# Reading a Nanobody Interface One Mutation at a Time

The target is a putative pterin-4-alpha-carbinolamine dehydratase from *Limnohabitans* sp. 103DPR2.

Target sequence: MTLERLDPDQIEACMKNLHQWQHAVSESCITKEWRFANFKTAIAMLVKVSELAEQHNHHPEMVSAYTTVRIKLWTHDVQGLSTKDFELAQAIDNLVAQVF

Starting nanobody, numbered sequentially from its first residue: QVQLQESGGGLVQAGGSLRLSCAASGSTGSLLSSGWYRQAPGKQRELVAHSLDVFVEDYADSVKGRFTISRDNAKNTVYLQMNSLKPEDTAVYYCNAKYLLGGGKIEEYWGQGTQVTVSS

The predicted pose of the binder on its target:
């Protein structure tokens, strides 16, 4: 199936299924930030997110700043958001909730 | 479906060492975290050691400096090296692991336990 750019109503619906992600409308992306107890734990989160990204064949922008991790998701091929972004966002939320 | 099997328990004199193994079978996913717990008679199960990754490990205060958690990914096995054993370390030791399965699913598994007895 061809990957499709989501429209605003679809994005709103998908956002309701996520926890504390922000829709950056001007950048056509979704983003979330986490703070961990220490630097090594923040790095462990990035490593595990990399496994999810490979499993989903969809890769986020990740920024590590000491104990804080910021993740940005969008889909280059549609110049905006697709279901791939929301699927990976949900998987990341599940990872943090269940493992961290 | 993952199955965890502990081994390496037994009777040892105080000051001695044991290495527990927790071998996983049936796994098609990635190990996300692992841990060792213990339960002495009449007590609640307590965390002994936890590994979020090879570089993120936590230990109960009572075992710090004496116990080391490690893993061998090629063998799907997690270890607990227990040195300078004391009678109060006597317990049934259980391994725990969380795996990333397909579709982003995360599952938690427990072993059946192995007895460690430390004599004076």
């Amino acid at each position: 199936m061809t990957l499709e750019r989501l429209d605003p109503d679809q994005i709103e619906a998908c956002m309701k299924n996520l926890h504390q992600w922000q829709h950056a409308v001007s950048e056509s992306c979704i983003t979330k930030e986490w703070r961990f107890a220490n630097f090594k734990t923040a790095i462990a989160m990035l490593v595990k997110v990399s496994e999810l990204a490979e499993q989903h064949n969809h890769h986020p922008e990740m920024v590590s700043a000491y104990t804080t991790v910021r993740i940005k998701l969008w889909t280059h091929d549609v110049q905006g958001l697709s279901t791939k972004d929301f699927e990976l966002a949900q998987a990341i939320d599940n990872l943090v909730a269940q493992v961290f | 479906q993952v199955q965890l099997q502990e081994s390496g328990g037994g009777l040892v004199q105080a000051g001695g060492s044991l290495r527990l193994s927790c071998a996983a079978s049936g796994s098609t996913g990635s190990l996300l975290s692992s841990g060792w717990y213990r339960q002495a008679p009449g007590k609640q199960r307590e965390l002994v050691a936890h590994s979020l990754d090879v570089f993120v490990e936590d230990y109960a205060d009572s075992v710090k400096g004496r116990f080391t958690i490690s893993r061998d990914n090629a063998k799907n096995t997690v270890y607990l090296q227990m040195n300078s054993l004391k009678p109060e370390d006597t317990a049934v030791y259980y391994c725990n692991a969380k795996y990333l399965l397909g579709g982003g699913k995360i599952e938690e598994y427990w072993g059946q336990g192995t007895q460690v007895t430390v004599s004076s």

Every structure and every effect on binding described here was computed by a structure prediction model that scored the interface; nothing was measured in a laboratory.

## Trial 1: aspartate 53 to glutamate, with glycine 102 to arginine

This double variant was predicted to strengthen binding relative to the starting design. Binder residue 53 lies in CDR2, where aspartate formed a salt bridge with the target's Lys48. Glutamate kept both the negative charge and the salt bridge, with a side chain one carbon longer. In CDR3, residue 102 had only a marginal contact with target Gln55, and arginine did little to change that. The longer acid may suit Lys48 better, but the two mutations were never separated, so neither can claim the gain. Both were carried forward as the running best.

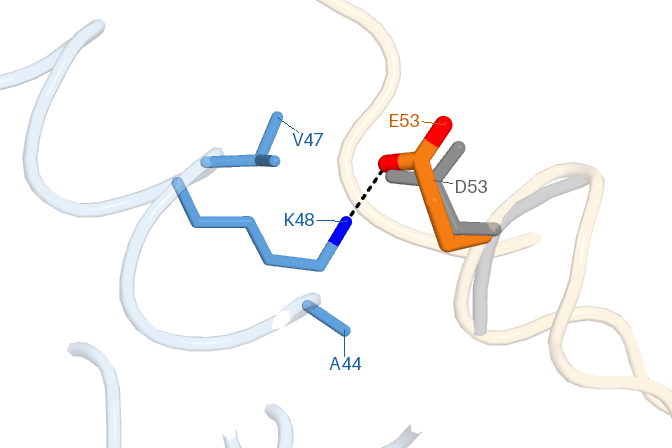
Aspartate 53 to glutamate on the binder, near target residues Ala44, Val47 and Lys48, with the old side chain in gray, the new one in orange and the target in blue. Throughout, dashed lines are the polar contacts of just the one model drawn; the text follows the consensus of the predictions, so the two can differ.

## Trial 2: lysine 105 to arginine

Binding was predicted to stay about the same, so the running best kept lysine. Residue 105 is in the binder's CDR3, but neither the lysine nor the arginine made a steady contact with the target. The swap also preserved the positive charge. With no partner to gain or lose, a neutral result is what one would expect.

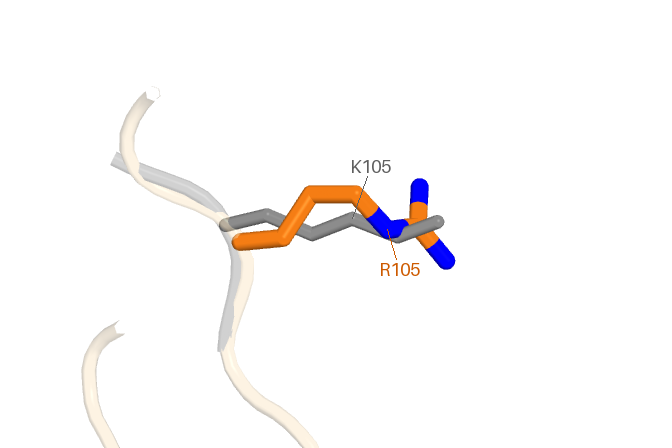
Lysine 105 to arginine on the binder, with no target residue close enough to be drawn.

## Trial 3: leucine 32 to asparagine

This variant was predicted to weaken binding by a large margin, and leucine stayed. Leu32, in the binder's CDR1, rested against the target's Lys48, Leu95 and Val99, while its backbone hydrogen-bonded to Lys48. Asparagine kept the backbone bond and the Lys48 contact but lost both hydrophobic neighbors, Leu95 and Val99. The modelled binding pose also shifted, and CDR3 contacts with target Gln98 and Gln55 were rearranged. A likely reason is that a polar amide is a poor substitute for leucine beside hydrophobic side chains.

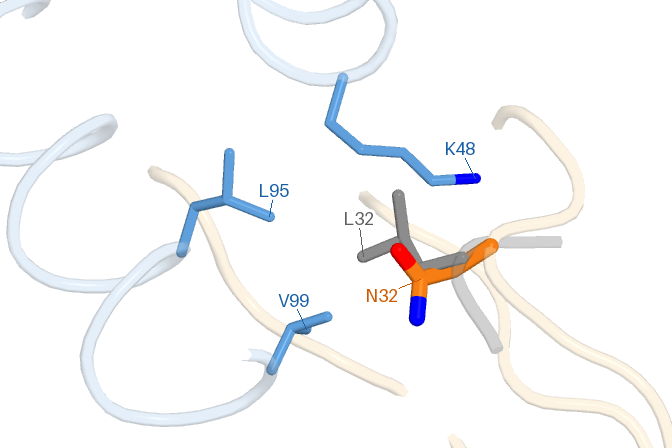
Leucine 32 to asparagine on the binder, near target residues Lys48, Leu95 and Val99.

## Trial 4: serine 33 to tyrosine, with phenylalanine 55 to tyrosine

Together these mutations were predicted to weaken binding, and neither was kept. Ser33, in CDR1, only grazed the target's Val99, and tyrosine did no more. In CDR2, Phe55 had been in contact with target residues Lys40, Ile43 and Ala44; Tyr55 was left with a slight touch on Lys40. Binder Leu52 also lost its contacts with Ala44 and Lys48. The added hydroxyl at position 55 may sit poorly near Ile43 and Ala44, but this pair cannot show which mutation did the damage.

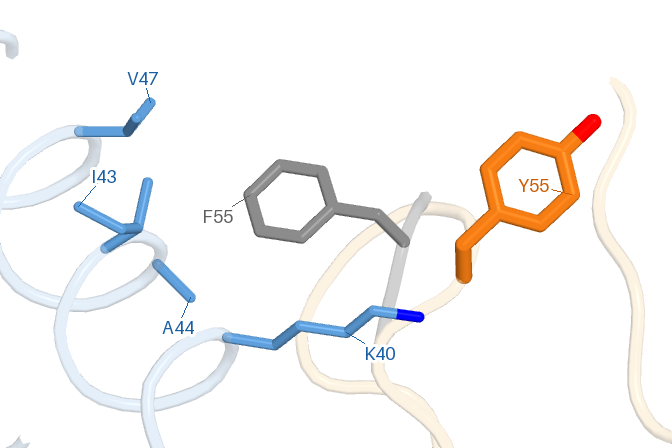
Phenylalanine 55 to tyrosine on the binder, near target residues Lys40, Ile43, Ala44 and Val47.

## Trial 5: isoleucine 106 to tryptophan

Tryptophan was predicted to weaken binding, so isoleucine remained in the running best. Ile106, in CDR3, nestled against the target's Leu95, Gln98 and Val99. Trp106 kept only the Gln98 contact, and binder Leu32 lost its hold on Leu95. New hydrogen bonds from Leu100 and Arg102 to target Gln55 did not make up the difference. Tryptophan is hydrophobic too, so its much greater bulk is the more likely problem.

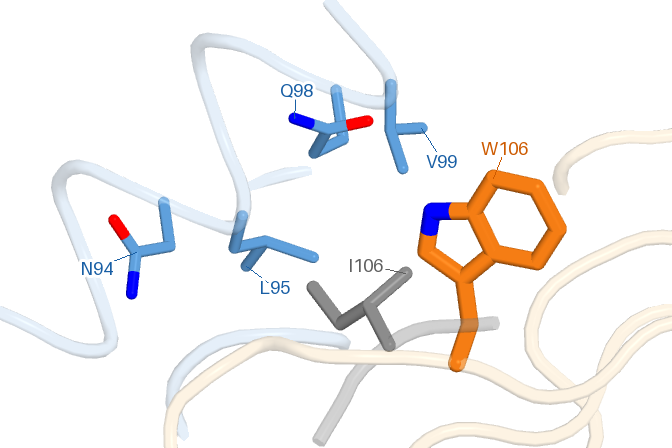
Isoleucine 106 to tryptophan on the binder, near target residues Asn94, Leu95, Gln98 and Val99.

## Trial 6: leucine 52 to isoleucine

This mutation was predicted to weaken binding by a large margin, and leucine was retained. Leu52, in CDR2, touched the target's Ala44, Lys48 and Phe100 and made a backbone hydrogen bond to Lys48. Ile52 kept Phe100 and picked up Val99, but lost Ala44, Lys48 and the backbone bond. Leu31 of the binder took over a backbone bond to Lys48, in place of the one from Leu32. Leucine and isoleucine have the same size and similar hydrophobicity, so the difference in branching probably matters here.

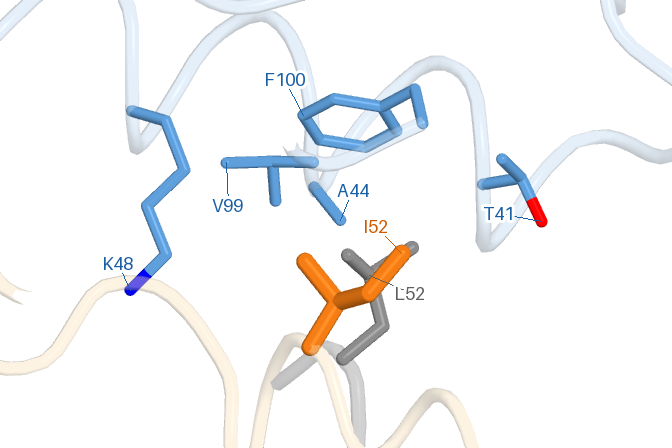
Leucine 52 to isoleucine on the binder, near target residues Thr41, Ala44, Lys48, Val99 and Phe100.

## Trial 7: isoleucine 106 to leucine

The reverse kind of swap, at the CDR3 position, was also predicted to weaken binding, and isoleucine stayed. Leu106 held on to the target's Leu95 and Gln98 and gained Asn94, but gave up Val99. Nearby, binder Leu32 lost Leu95. Trading a hydrophobic neighbor for a polar one may explain part of the loss, since the side chain itself remained hydrophobic and equal in size.

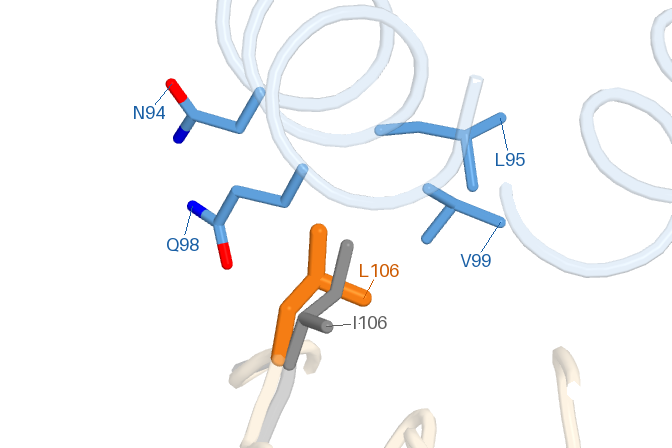
Isoleucine 106 to leucine on the binder, near target residues Asn94, Leu95, Gln98 and Val99.

## Trial 8: isoleucine 106 to asparagine

Asparagine was predicted to weaken binding by a large margin, leaving the running best unchanged. The new side chain formed a hydrogen bond with the target's Gln98 and stayed in contact with it, but the contacts with Leu95 and Val99 were gone. The probable lesson is that one polar bond does not repay the loss of hydrophobic contact at this spot.

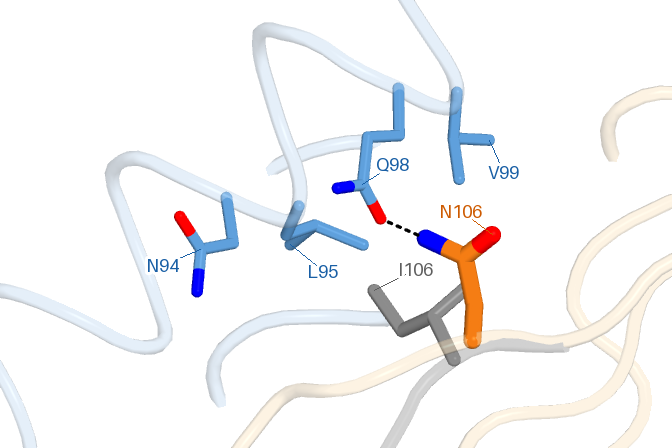
Isoleucine 106 to asparagine on the binder, near target residues Asn94, Leu95, Gln98 and Val99.

## Trial 9: glutamate 53 to aspartate, with glutamate 57 to isoleucine

This pair was predicted to weaken binding, and both glutamates stayed. Asp53 restored the residue found in the starting design and still formed the salt bridge with target Lys48. Residue 57, also in CDR2, had no steady contact with the target either before or after. The listed contacts therefore do not explain the loss. It is consistent with a preference for the longer acid at position 53, but the change at 57 may have contributed.

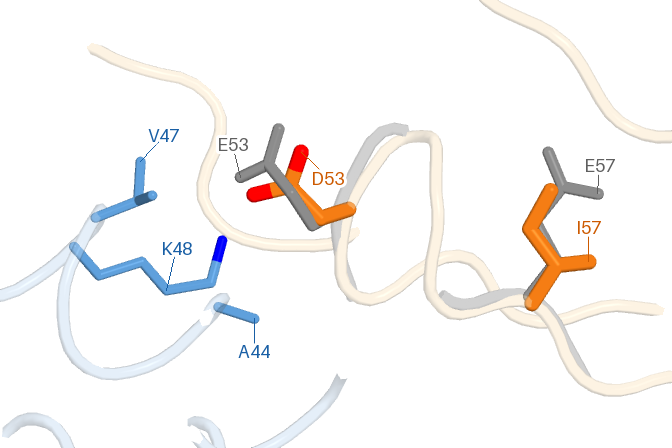
Glutamate 53 to aspartate and glutamate 57 to isoleucine on the binder, near target residues Ala44, Val47 and Lys48.

## Trial 10: phenylalanine 55 to tyrosine, with leucine 100 to methionine

The combination was predicted to weaken binding by a large margin, and neither mutation was kept. Before the change, Phe55 met the target's Lys40, Ile43 and Ala44, while Leu100 in CDR3 lay against Leu52 and Gln55. The model could not place the variant reliably against the target, so there are no new contacts to interpret. Nor can the loss be assigned to one mutation, although tyrosine 55 had already appeared in another weakened pair.

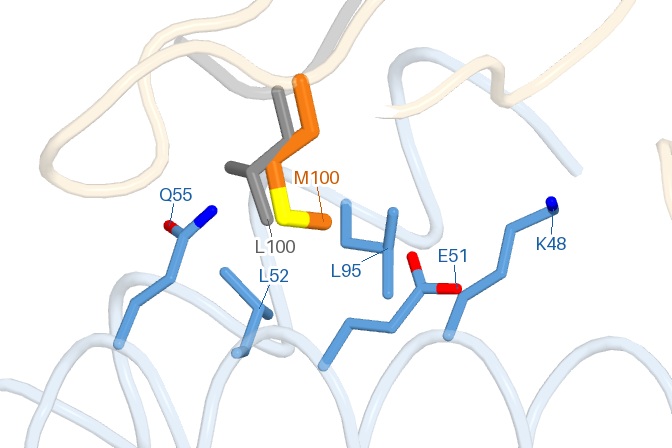
Leucine 100 to methionine on the binder, near target residues Lys48, Glu51, Leu52, Gln55 and Leu95.

## Trial 11: glutamate 53 to leucine, with arginine 102 to lysine

This variant was predicted to weaken binding by a large margin, so glutamate and arginine remained. Leu53 touched the target's Ala44 and Val47 but could no longer form the salt bridge with Lys48. Lys102 kept the positive charge and the same faint contact with Gln55. Elsewhere, binder Phe55 lost Lys40 and Ile43. Losing the negative charge opposite Lys48 is the likeliest cause, though the paired design leaves some doubt.

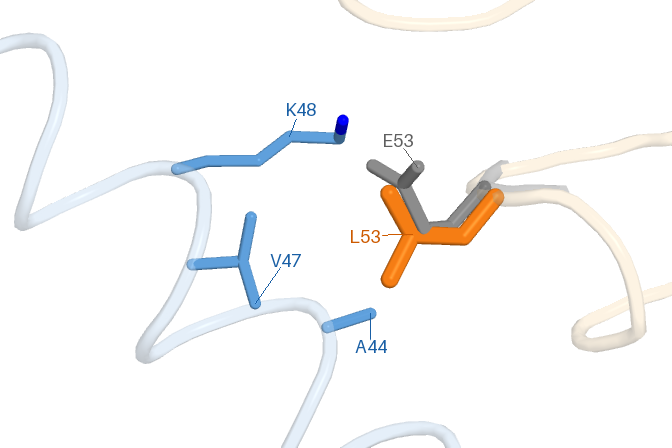
Glutamate 53 to leucine on the binder, near target residues Ala44, Val47 and Lys48.

## Trial 12: isoleucine 106 to tyrosine

Tyrosine was predicted to weaken binding by a large margin, and isoleucine held its place. Tyr106 touched the target's Asn94 and Gln98 but lost Leu95 and Val99. Binder Leu32 also lost contacts with Lys48 and Leu95, and binder Glu53 ended up close to the target's Glu51, which has the same charge. A large side chain with a polar hydroxyl seems ill suited to a site that had held a compact hydrophobic one.

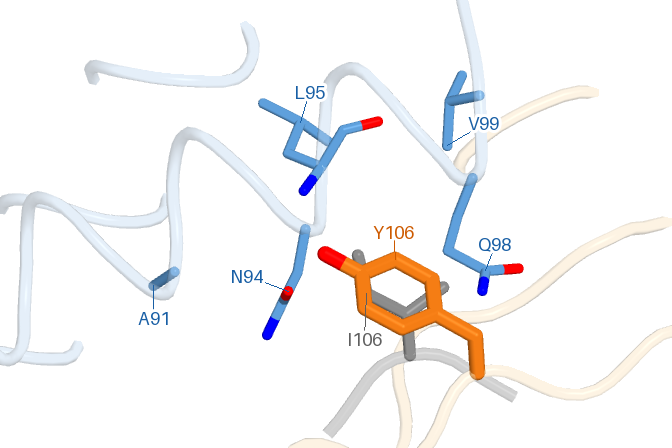
Isoleucine 106 to tyrosine on the binder, near target residues Ala91, Asn94, Leu95, Gln98 and Val99.

## Trial 13: leucine 32 to aspartate, with leucine 52 to valine

Together these mutations were predicted to weaken binding by a large margin, and both leucines stayed. Asp32 gained a salt bridge with the target's Lys48 but lost Leu95 and Val99. Val52 barely reached Lys48, losing Ala44, Phe100 and the backbone hydrogen bond. Less hydrophobic contact at both positions is a plausible reason, but the pair does not reveal each one's share.

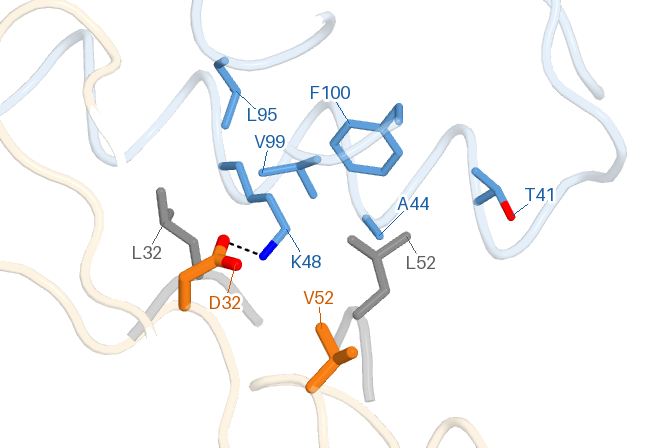
Leucine 32 to aspartate and leucine 52 to valine on the binder, near target residues Thr41, Ala44, Lys48, Leu95, Val99 and Phe100.

## Trial 14: leucine 52 to phenylalanine

Phenylalanine was predicted to weaken binding by a large margin, and leucine was kept. The model gave no dependable placement for this variant, so the fate of Leu52's contacts with target Ala44, Lys48 and Phe100 is unknown. Phenylalanine is hydrophobic but larger, and the extra bulk may not be accommodated.

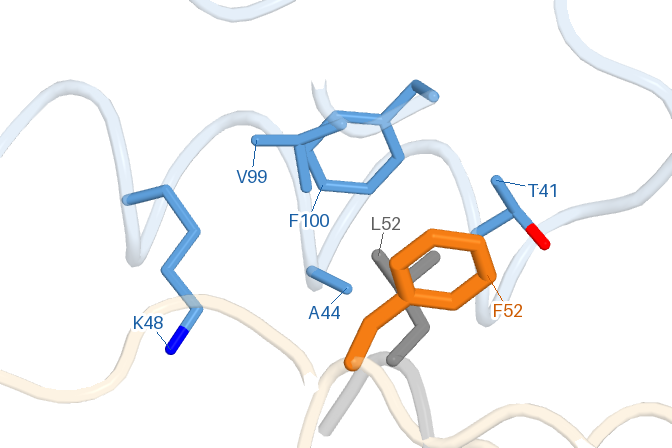
Leucine 52 to phenylalanine on the binder, near target residues Thr41, Ala44, Lys48, Val99 and Phe100.

## Trial 15: leucine 32 to aspartate

On its own, this mutation was predicted to weaken binding by a large margin, so leucine stayed. Asp32 again formed a salt bridge with the target's Lys48 and kept the backbone bond, but lost Leu95 and Val99. The pose shifted, and binder Glu53 lost its own salt bridge with Lys48. The new charge pair thus came at the cost of an existing one, as well as hydrophobic contact, which probably explains why it brought no benefit.

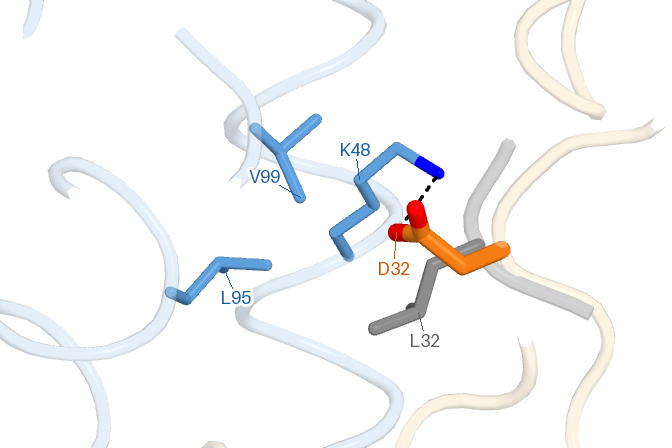
Leucine 32 to aspartate on the binder, near target residues Lys48, Leu95 and Val99.

## Trial 16: glycine 104 to serine

Serine was predicted to strengthen binding, and it joined the running best. Gly104, in CDR3, had offered the target only a backbone hydrogen bond to Gln55. Ser104 kept that bond and added side-chain hydrogen bonds to Gln55 and His56. The small hydroxyl, absent from glycine, likely accounts for the gain, as this was the only mutation made.

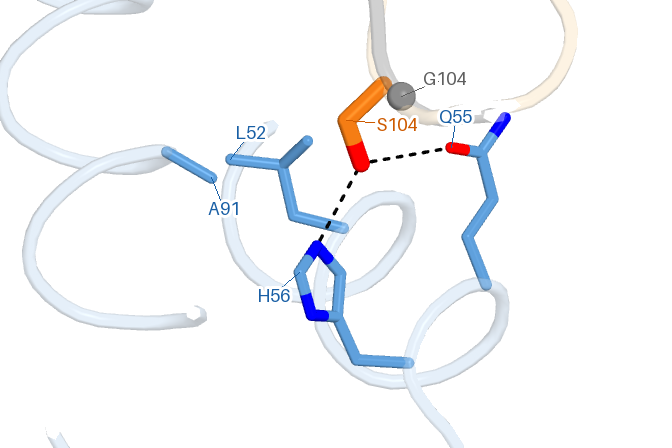
Glycine 104 to serine on the binder, near target residues Leu52, Gln55, His56 and Ala91.

## The overall best design

The best design combines glutamate 53, arginine 102 and serine 104, and it is predicted to bind more strongly than the starting nanobody.

Final nanobody sequence: QVQLQESGGGLVQAGGSLRLSCAASGSTGSLLSSGWYRQAPGKQRELVAHSLEVFVEDYADSVKGRFTISRDNAKNTVYLQMNSLKPEDTAVYYCNAKYLLRGSKIEEYWGQGTQVTVSS

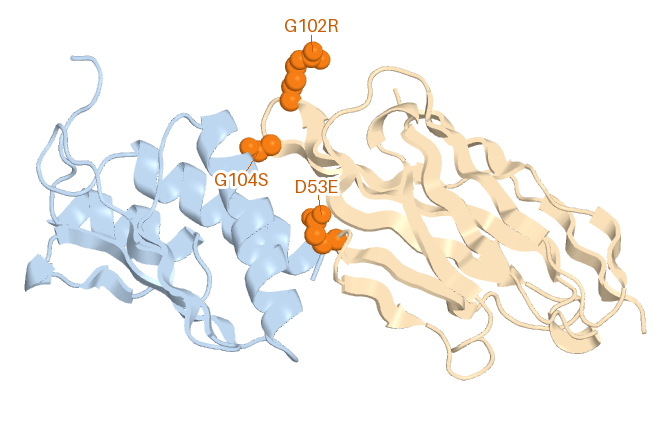
The whole final complex, with the target in pale blue, the binder in pale orange and the side chains that differ from the start as orange spheres.

## What this target wants from a binder

The predictions favor compact hydrophobic side chains against the target's helices and its C-terminal Phe100. Leucine suits binder position 32, beside Leu95 and Val99; asparagine and aspartate each cost a great deal there. Leucine also suits position 52, where isoleucine and phenylalanine both did badly alone. Isoleucine is the best residue tried at 106: leucine and tryptophan weakened binding, while asparagine and tyrosine, which carry polar groups, weakened it far more.

Position 53 appears to need a negative charge facing target Lys48, with glutamate probably better than aspartate, though every test there included a second mutation. Phenylalanine looks preferable to tyrosine at 55, with the same caution. Near Gln55 and His56, a small hydrogen-bonding side chain at position 104 is favored, and serine there has the clearest support of any gain.

What to avoid is polarity or extra bulk in the hydrophobic contacts, even when it brings a new hydrogen bond or salt bridge. Position 105, which has no steady contact, appears indifferent to a lysine-to-arginine swap.